The binder covers a patch of a CAP-Gly domain-containing protein from ray-finned fishes (Actinopterygii), where strands bearing methionines, other hydrophobic side chains and arginines lie beside a loop rich in valine and histidine.

Target sequence: QSSRSSSSLSSASRYSQSVRSWKTSHGPHRVFVPHSPMDLQLGHRVRIMLPSGRISTGTVRFLGNLQGEPELHLGVELQSHDASLCDGSHNGHTYFECKPGHGAFVPFHKLLMAWE

Starting minibinder, 78 residues: MIKVKISVKQFKKLLKYMKKKVDEPEMHELFDYVMEQIEEYNVDDDKVYEVEIDEGYEGEEFELMLIVKVYKKIIYGQ

Here is the predicted structure of the unmutated complex.
């Protein structure tokens, strides 16, 4: 059993993924903590820490650099309205569009979790 | 910025505590995921990590940022 580890490792890895996916089947999505921005895609559901300290859930609409900001940012369309939030614009530049009060830009390190 | 030192043993206790404290199922998913990764990585319970946390966080926000930062330090070396 252990002597076939090369092929078994590949099969075992697929089994582990299948079992984990099956056990978390509250829906098709699984939680993870992204390693880098390359682990994210537009449309991913995320929870982020806002500058205010509040935690909010939304959908990634932008990934990239903002003019004048040194860190890579994500632009998130949040589920909850807050008058202090934006419409997808930052310092006069539009990166994505959403209803006013639903947009937020945060640096990548403010991302808590994502669902794939 | 505040420097926080925490052992893996203390971190596991924090994860269990937070799971009891927070009622949100999606946050329970995060705590379970982090615990599973730490256990699969077979990290020494006595190993101590140091992270920096923004002083502006309070209550659950502080613990949540701490959890994510410590996880990244342990698993990703960040």
């Amino acid at each position: 059993q252990s002597s076939r580890s090369s092929s078994s490792l590949s099969s075992a890895s697929r089994y582990s993924q299948s079992v984990r996916s099956w056990k978390t089947s509250h829906g098709p999505h699984r939680v993870f903590v992204p390693h880098s921005p390359m682990d994210l895609q537009l449309g991913h559901r995320v929870r982020i820490m806002l500058p205010s300290g509040r935690i909010s859930t939304g959908t990634v609409r932008f990934l990239g650099n903002l003019q004048g900001e040194p860190e890579l940012h994500l632009g998130v369309e949040l589920q909850s309205h807050d008058a202090s939030l934006c419409d997808g614009s930052h310092n006069g530049h539009t990166y994505f569009e959403c209803k006013p009060g639903h947009g937020a830009f945060v640096p990548f390190h403010k991302l808590l979790m994502a669902w794939e | 910025m505040i420097k926080v030192k925490i052992s893996v043993k203390q971190f596991k206790k924090l994860l269990k505590y937070m799971k009891k404290k927070v009622d949100e199922p999606e946050m329970h998913e995060l705590f379970d995921y982090v615990m599973e990764q730490i256990e699969e990585y077979n990290v020494d319970d006595d190993k101590v990590y140091e992270v920096e946390i923004d002083e502006g966080y309070e209550g659950e926000e502080f613990e949540l940022m701490l959890i994510v930062k410590v996880y990244k330090k342990i698993i990703y070396g960040q």

The binder meets this surface mainly through its second and third helices. Every structure and binding outcome here is computed rather than measured.

The first design carries E61D, shortening a third-helix glutamate that rests against target Met49, Gly53 and Ile55. If this edit is applied, predicted binding stays about flat. The pose shifts, Asp61 reaches only Ile55, and some second-helix contacts disappear. These losses do not explain the level result, and the edit is not kept.

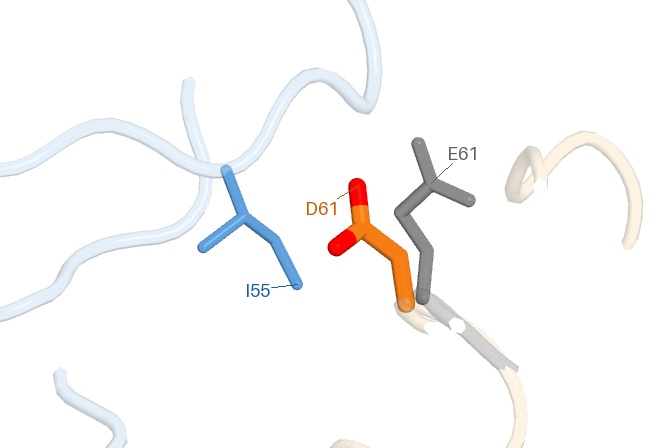
E61D beside target Ile55, with the old binder laid onto the new pose, the old side chain gray, the new one orange and target residues blue. These views use one predicted model apiece and draw its polar contacts as dashes; the text counts only contacts that most of the models share.

Y71M replaces a third-helix tyrosine lying against target Val33. It yields a binder expected to grip far less firmly than the start. No reliable pose emerges, suggesting that a flexible methionine cannot stand in for the broad aromatic ring.

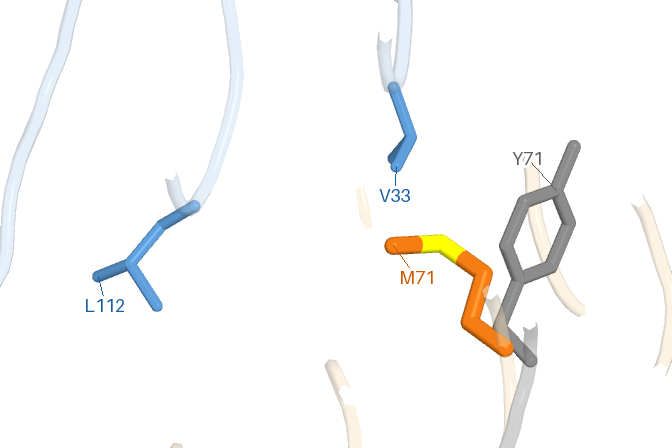
Y71M overlaid on the earlier pose, near target Val33 and Leu112.

In E29Q+L64K+V68P, the old glutamate touches target Val31 and hydrogen-bonds to Trp115, while the leucine and valine meet target Ile55 and Leu112, respectively. Predicted affinity decreases sharply from the start, and placement becomes uncertain. Proline may disrupt the third helix, although its effect is not isolated.

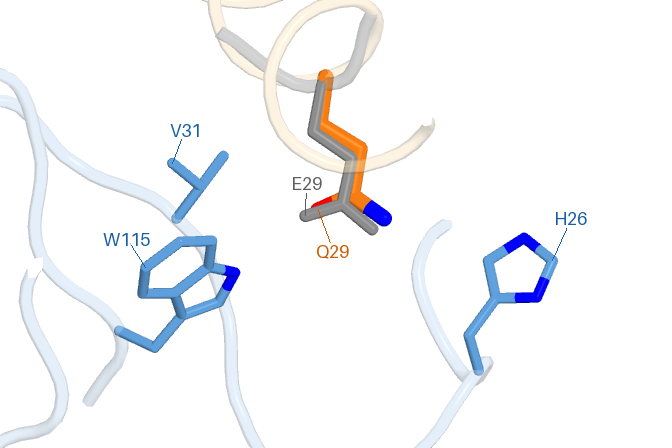
E29Q on the earlier pose, with target His26, Val31 and Trp115.

V68L alone enlarges the side chain facing target Leu112. Once it is made, the modelled interaction is weaker than the start's. The binder has no dependable pose; perhaps a bulkier hydrocarbon fits poorly here.

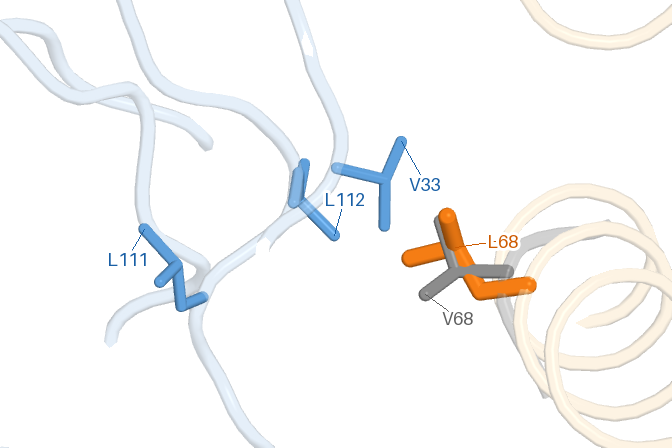
V68L among target Val33, Leu111 and Leu112.

E24S+E26D+Y71H alters a loop glutamate paired with target Arg47, a second-helix glutamate meeting target Arg45 and Trp115, and the ring on target Val33. The predicted effect is much weaker binding than at the start. The contacts cannot be trusted, but disturbed salt bridges and a smaller, more polar ring could each contribute.

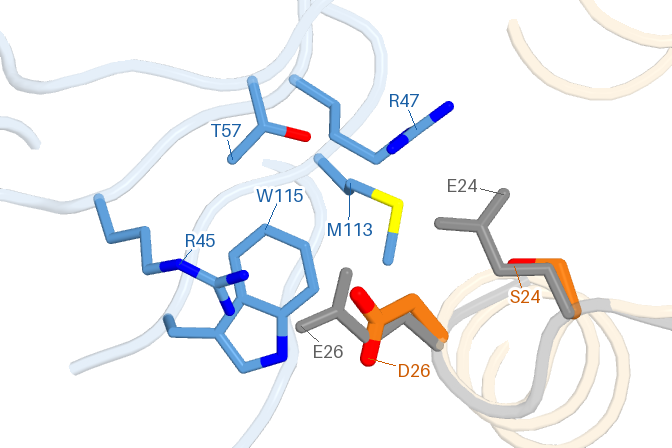
E26D and E24S on the earlier pose, near target Arg45, Arg47 and Trp115.

L30K+L64Y+Q78M changes the leucines on target Met113 and Ile55, plus the terminal glutamine bonded to the backbone of target His35. With these edits, computed binding falls far below the start. No clear arrangement is found, and lysine's charge on a hydrophobic patch is one plausible cause.

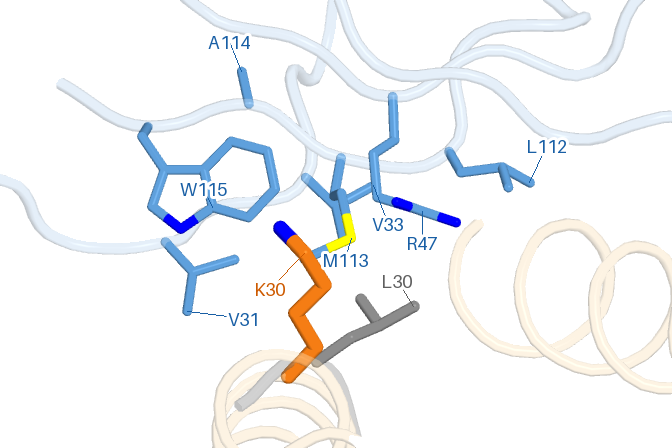
L30K on the earlier pose, near target Val31, Arg47 and Met113.

E24W removes the glutamate that forms a salt bridge with target Arg47. The resulting binder is predicted to hold less firmly than the start. Its placement is unresolved, but the lost negative charge, the added bulk or both probably matter.

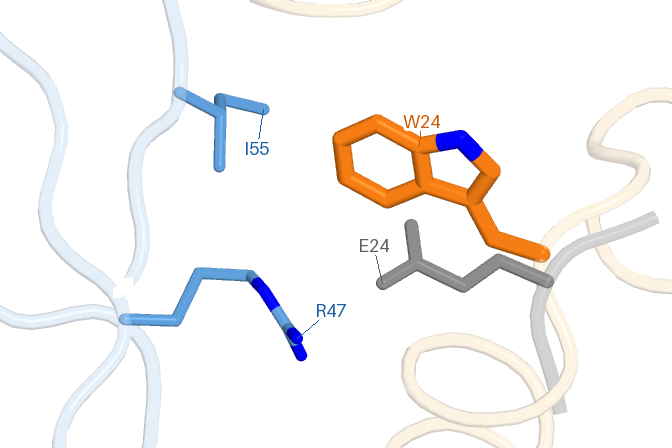
E24W beside target Arg47 and Ile55.

Y33W+E61H+K72T replaces the tyrosine on target Phe32 and Val33, the glutamate on target Met49, Gly53 and Ile55, and the lysine on target Val33. Modelled affinity decreases relative to the start. Without a credible pose, contacts cannot say which edit is responsible.

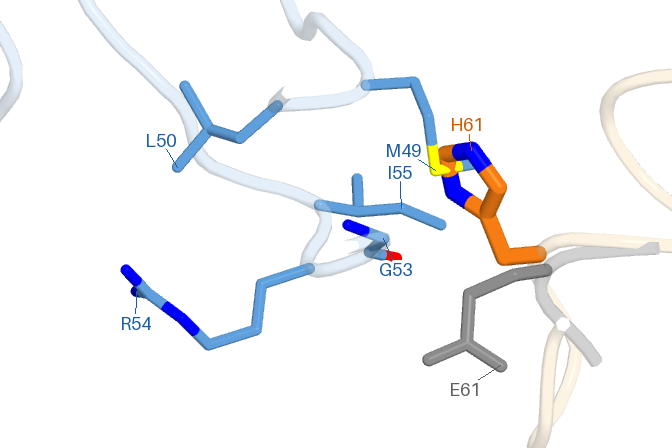
E61H on the earlier pose, with target Met49, Gly53 and Ile55.

L30Y+K47D+M65I changes the leucine on target Met113, a loop lysine with no stable partner, and the methionine on target Met49. The predicted interaction is badly undermined compared with the start, and the pose is uncertain. A buried hydroxyl at binder position 30 or a branched side chain at 65 might be costly.

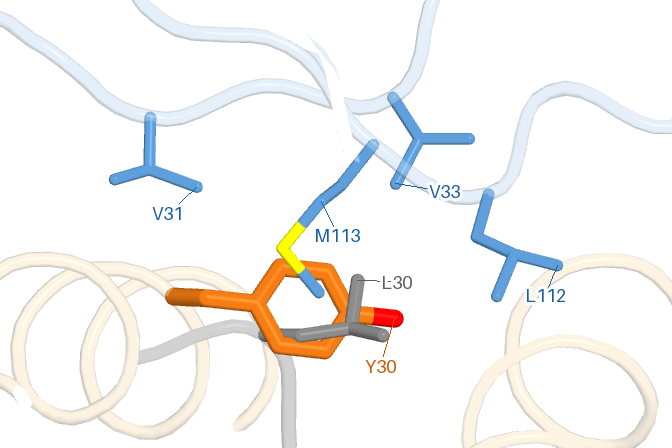
L30Y among target Val31, Val33, Leu112 and Met113.

L30F+D54E+V68N edits the same leucine on target Met113, a loop aspartate without a steady contact, and the valine on target Leu112. The expected effect is much stronger binding, making this the best design so far, and all three edits carry forward. Binder Phe30 spans target Val31 and Met113, binder Glu54 forms a salt bridge with target Lys110, and binder Asn68 still touches target Leu112 while hydrogen-bonding to its backbone. Together these gains seem to outweigh lost contacts from binder Glu29 to target Trp115 and from binder Tyr33 to target Val33.

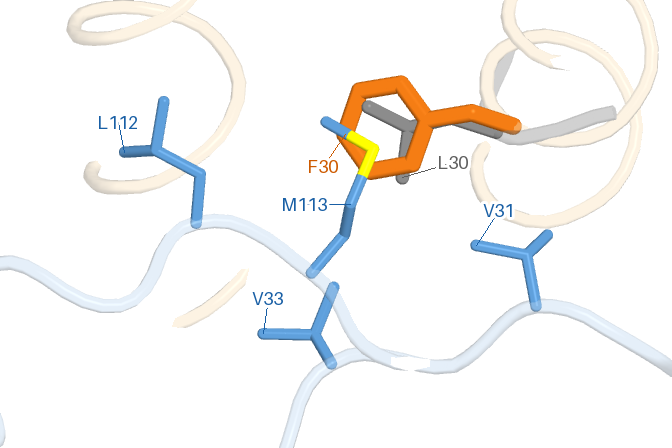
L30F near target Val31 and Met113, with the old binder laid onto the new pose.

M65Y replaces a third-helix methionine that now touches target Met49 and Leu112. If it is applied, predicted binding goes up, and the edit joins the best design so far. Tyr65 keeps both partners, and binder Glu29 gains a hydrogen bond to the backbone of target Val31. The ring may cover this hydrophobic surface more fully.

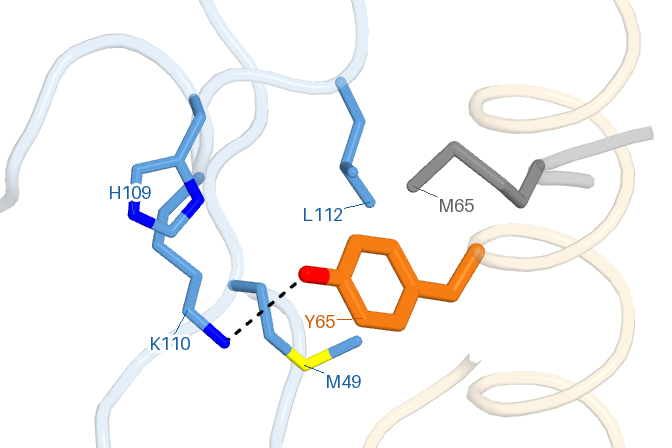
M65Y with target Met49, His109, Lys110 and Leu112.

I53L+Y65M+Y76F changes a strand residue with no lasting target contact, the tyrosine on target Met49 and Leu112, and a tyrosine that lies along target Val33, Pro34 and His35 and bonds to the Val33 backbone. This yields a looser predicted grip than the best design so far. Binder Met65 retains only target Leu112, Phe76 keeps its packing without the hydrogen bond, and binder Glu29 and Gln78 lose their backbone bonds. Undoing M65Y probably contributes, and so may the missing hydroxyl at 76.

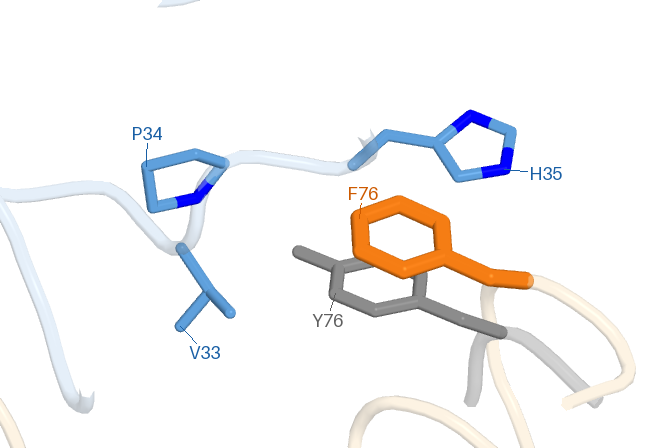
Y76F along target Val33, Pro34 and His35.

M27G+F30Y+E54H replaces the methionine on target Arg47 and Met113, the phenylalanine on target Val31 and Met113, and the glutamate paired with target Lys110. Computed affinity decreases steeply against the best design so far, leaving no convincing pose. Lost packing, a hydroxyl in a nonpolar site and a lost salt bridge are all possible causes.

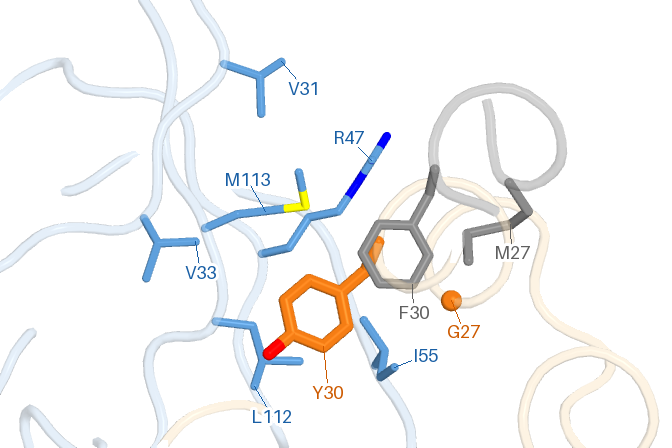
F30Y and M27G near target Val31, Arg47 and Met113.

E36F+Y57I+Y71F changes a glutamate grazing target His29, a loop tyrosine that touches target Met49 and Gly53 and bonds to Lys110, and the tyrosine on target Val33. Once these edits are made, the modelled interaction is strengthened, and all three enter the best design so far. In a shifted pose, binder Phe36 brushes target Val19, Ile57 keeps target Met49, and Phe71 keeps target Val33. The contacts do not explain the gain, though the hydroxyl at 71 appears dispensable.

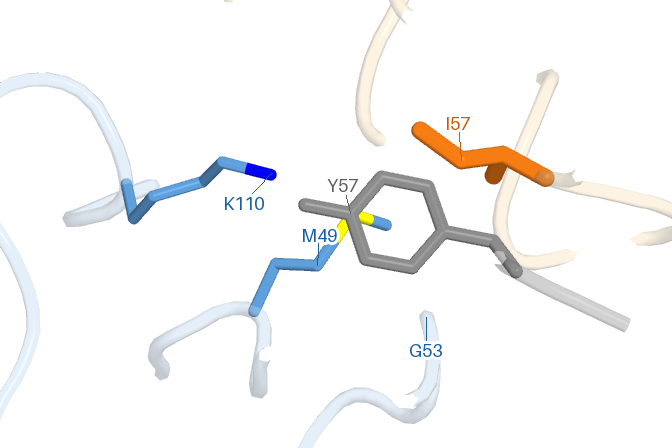
Y57I beside target Met49, Gly53 and Lys110.

F36L+I57L+F71M revisits those residues, which face target Val19, Met49 and Val33 in turn. Binding is predicted to get much weaker than in the best design so far. Yet binder Leu36 meets target Trp22, Leu57 reaches target Met49 and Gly53, and Met71 stays on target Val33, so the contacts offer little explanation. The earlier Y71M result points to the lost ring at 71.

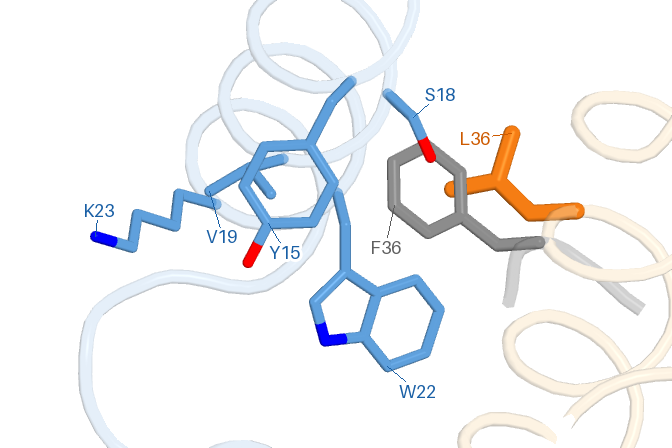
F36L near target Val19, Trp22 and Lys23.

E24D+F36E+I57L alters the glutamate paired with target Arg47, the phenylalanine skimming target Val19, and the isoleucine on target Met49. With these applied, predicted binding stays roughly level, and the best design so far stands. The pose shifts, but binder Asp24 keeps the salt bridge, Glu36 hydrogen-bonds to target His29, and Leu57 stays on target Met49. This apparent tolerance at 36 and 57 adds to the suspicion on F71M in the previous design.

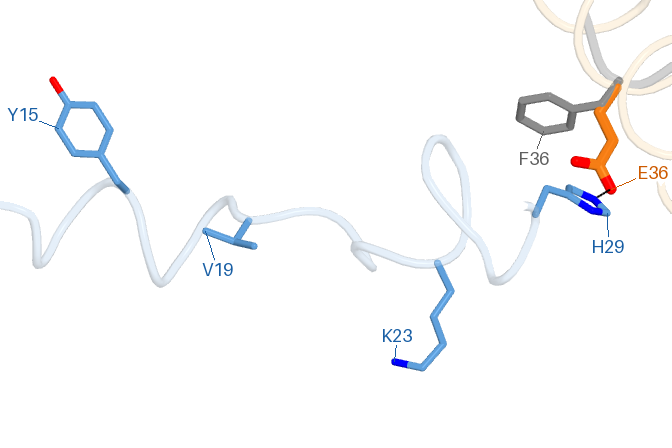
F36E near target Val19, Lys23 and His29.

E29L+Y33F+E40D edits the second helix, at a glutamate on target Val31, a tyrosine across target Val31, Phe32 and Val33, and a glutamate just reaching target Val19. It yields a binder expected to grip less firmly than the best design so far. Binder Leu29 and Phe33 keep those partners, Asp40 has no steady one, and binder Phe30 trades target Val31 for Val33. These small changes do not clearly account for the decline.

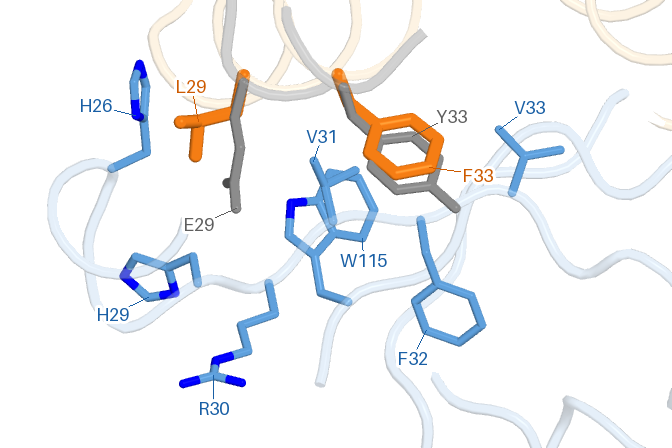
Y33F and E29L near target Val31, Phe32, Val33 and Trp115.

The best design overall is the start with L30F+E36F+D54E+Y57I+M65Y+V68N+Y71F. It has a confidently modelled interface and far stronger predicted binding than the start.

Final sequence: MIKVKISVKQFKKLLKYMKKKVDEPEMHEFFDYVMFQIEEYNVDDDKVYEVEIEEGIEGEEFELYLINKVFKKIIYGQ

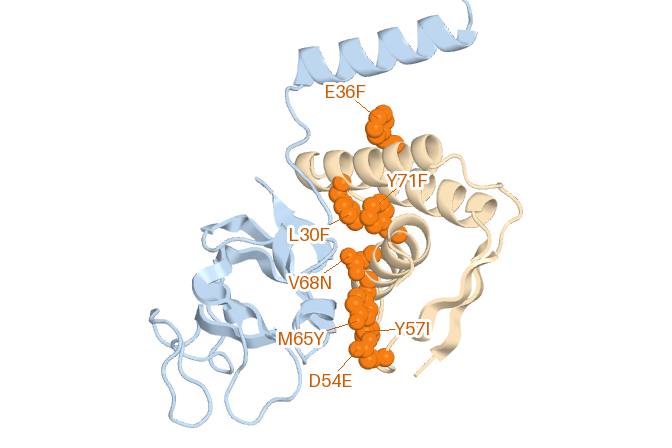
The whole final complex, with the target pale blue, the binder pale orange and side chains that differ from the start as orange spheres.

The predictions favor a binder with an aromatic centre: Phe30 across target Val31 and Met113, Tyr65 on target Met49 and Leu112, and phenylalanine or tyrosine at 71 on target Val33. Single edits support the rings at 65 and 71, whereas Phe30 arrives only together with Glu54 and Asn68. Binder Met27, Tyr33, Ile57 and Leu64 supply the surrounding packing.

Around that centre, the favored designs place acids at binder positions 24, 26 and 54, facing target Arg47, Arg45 and Lys110. Polar side chains at binder Asn68, Tyr76 and Gln78 hydrogen-bond to the target backbone, while positions 36 and 57 seem to allow some variety. The clearest things to avoid are methionine at 71, leucine at 68 and tryptophan at 24. Lysine or tyrosine at 30, glycine at 27 and proline at 68 also look unfavorable, though each is seen only alongside other edits.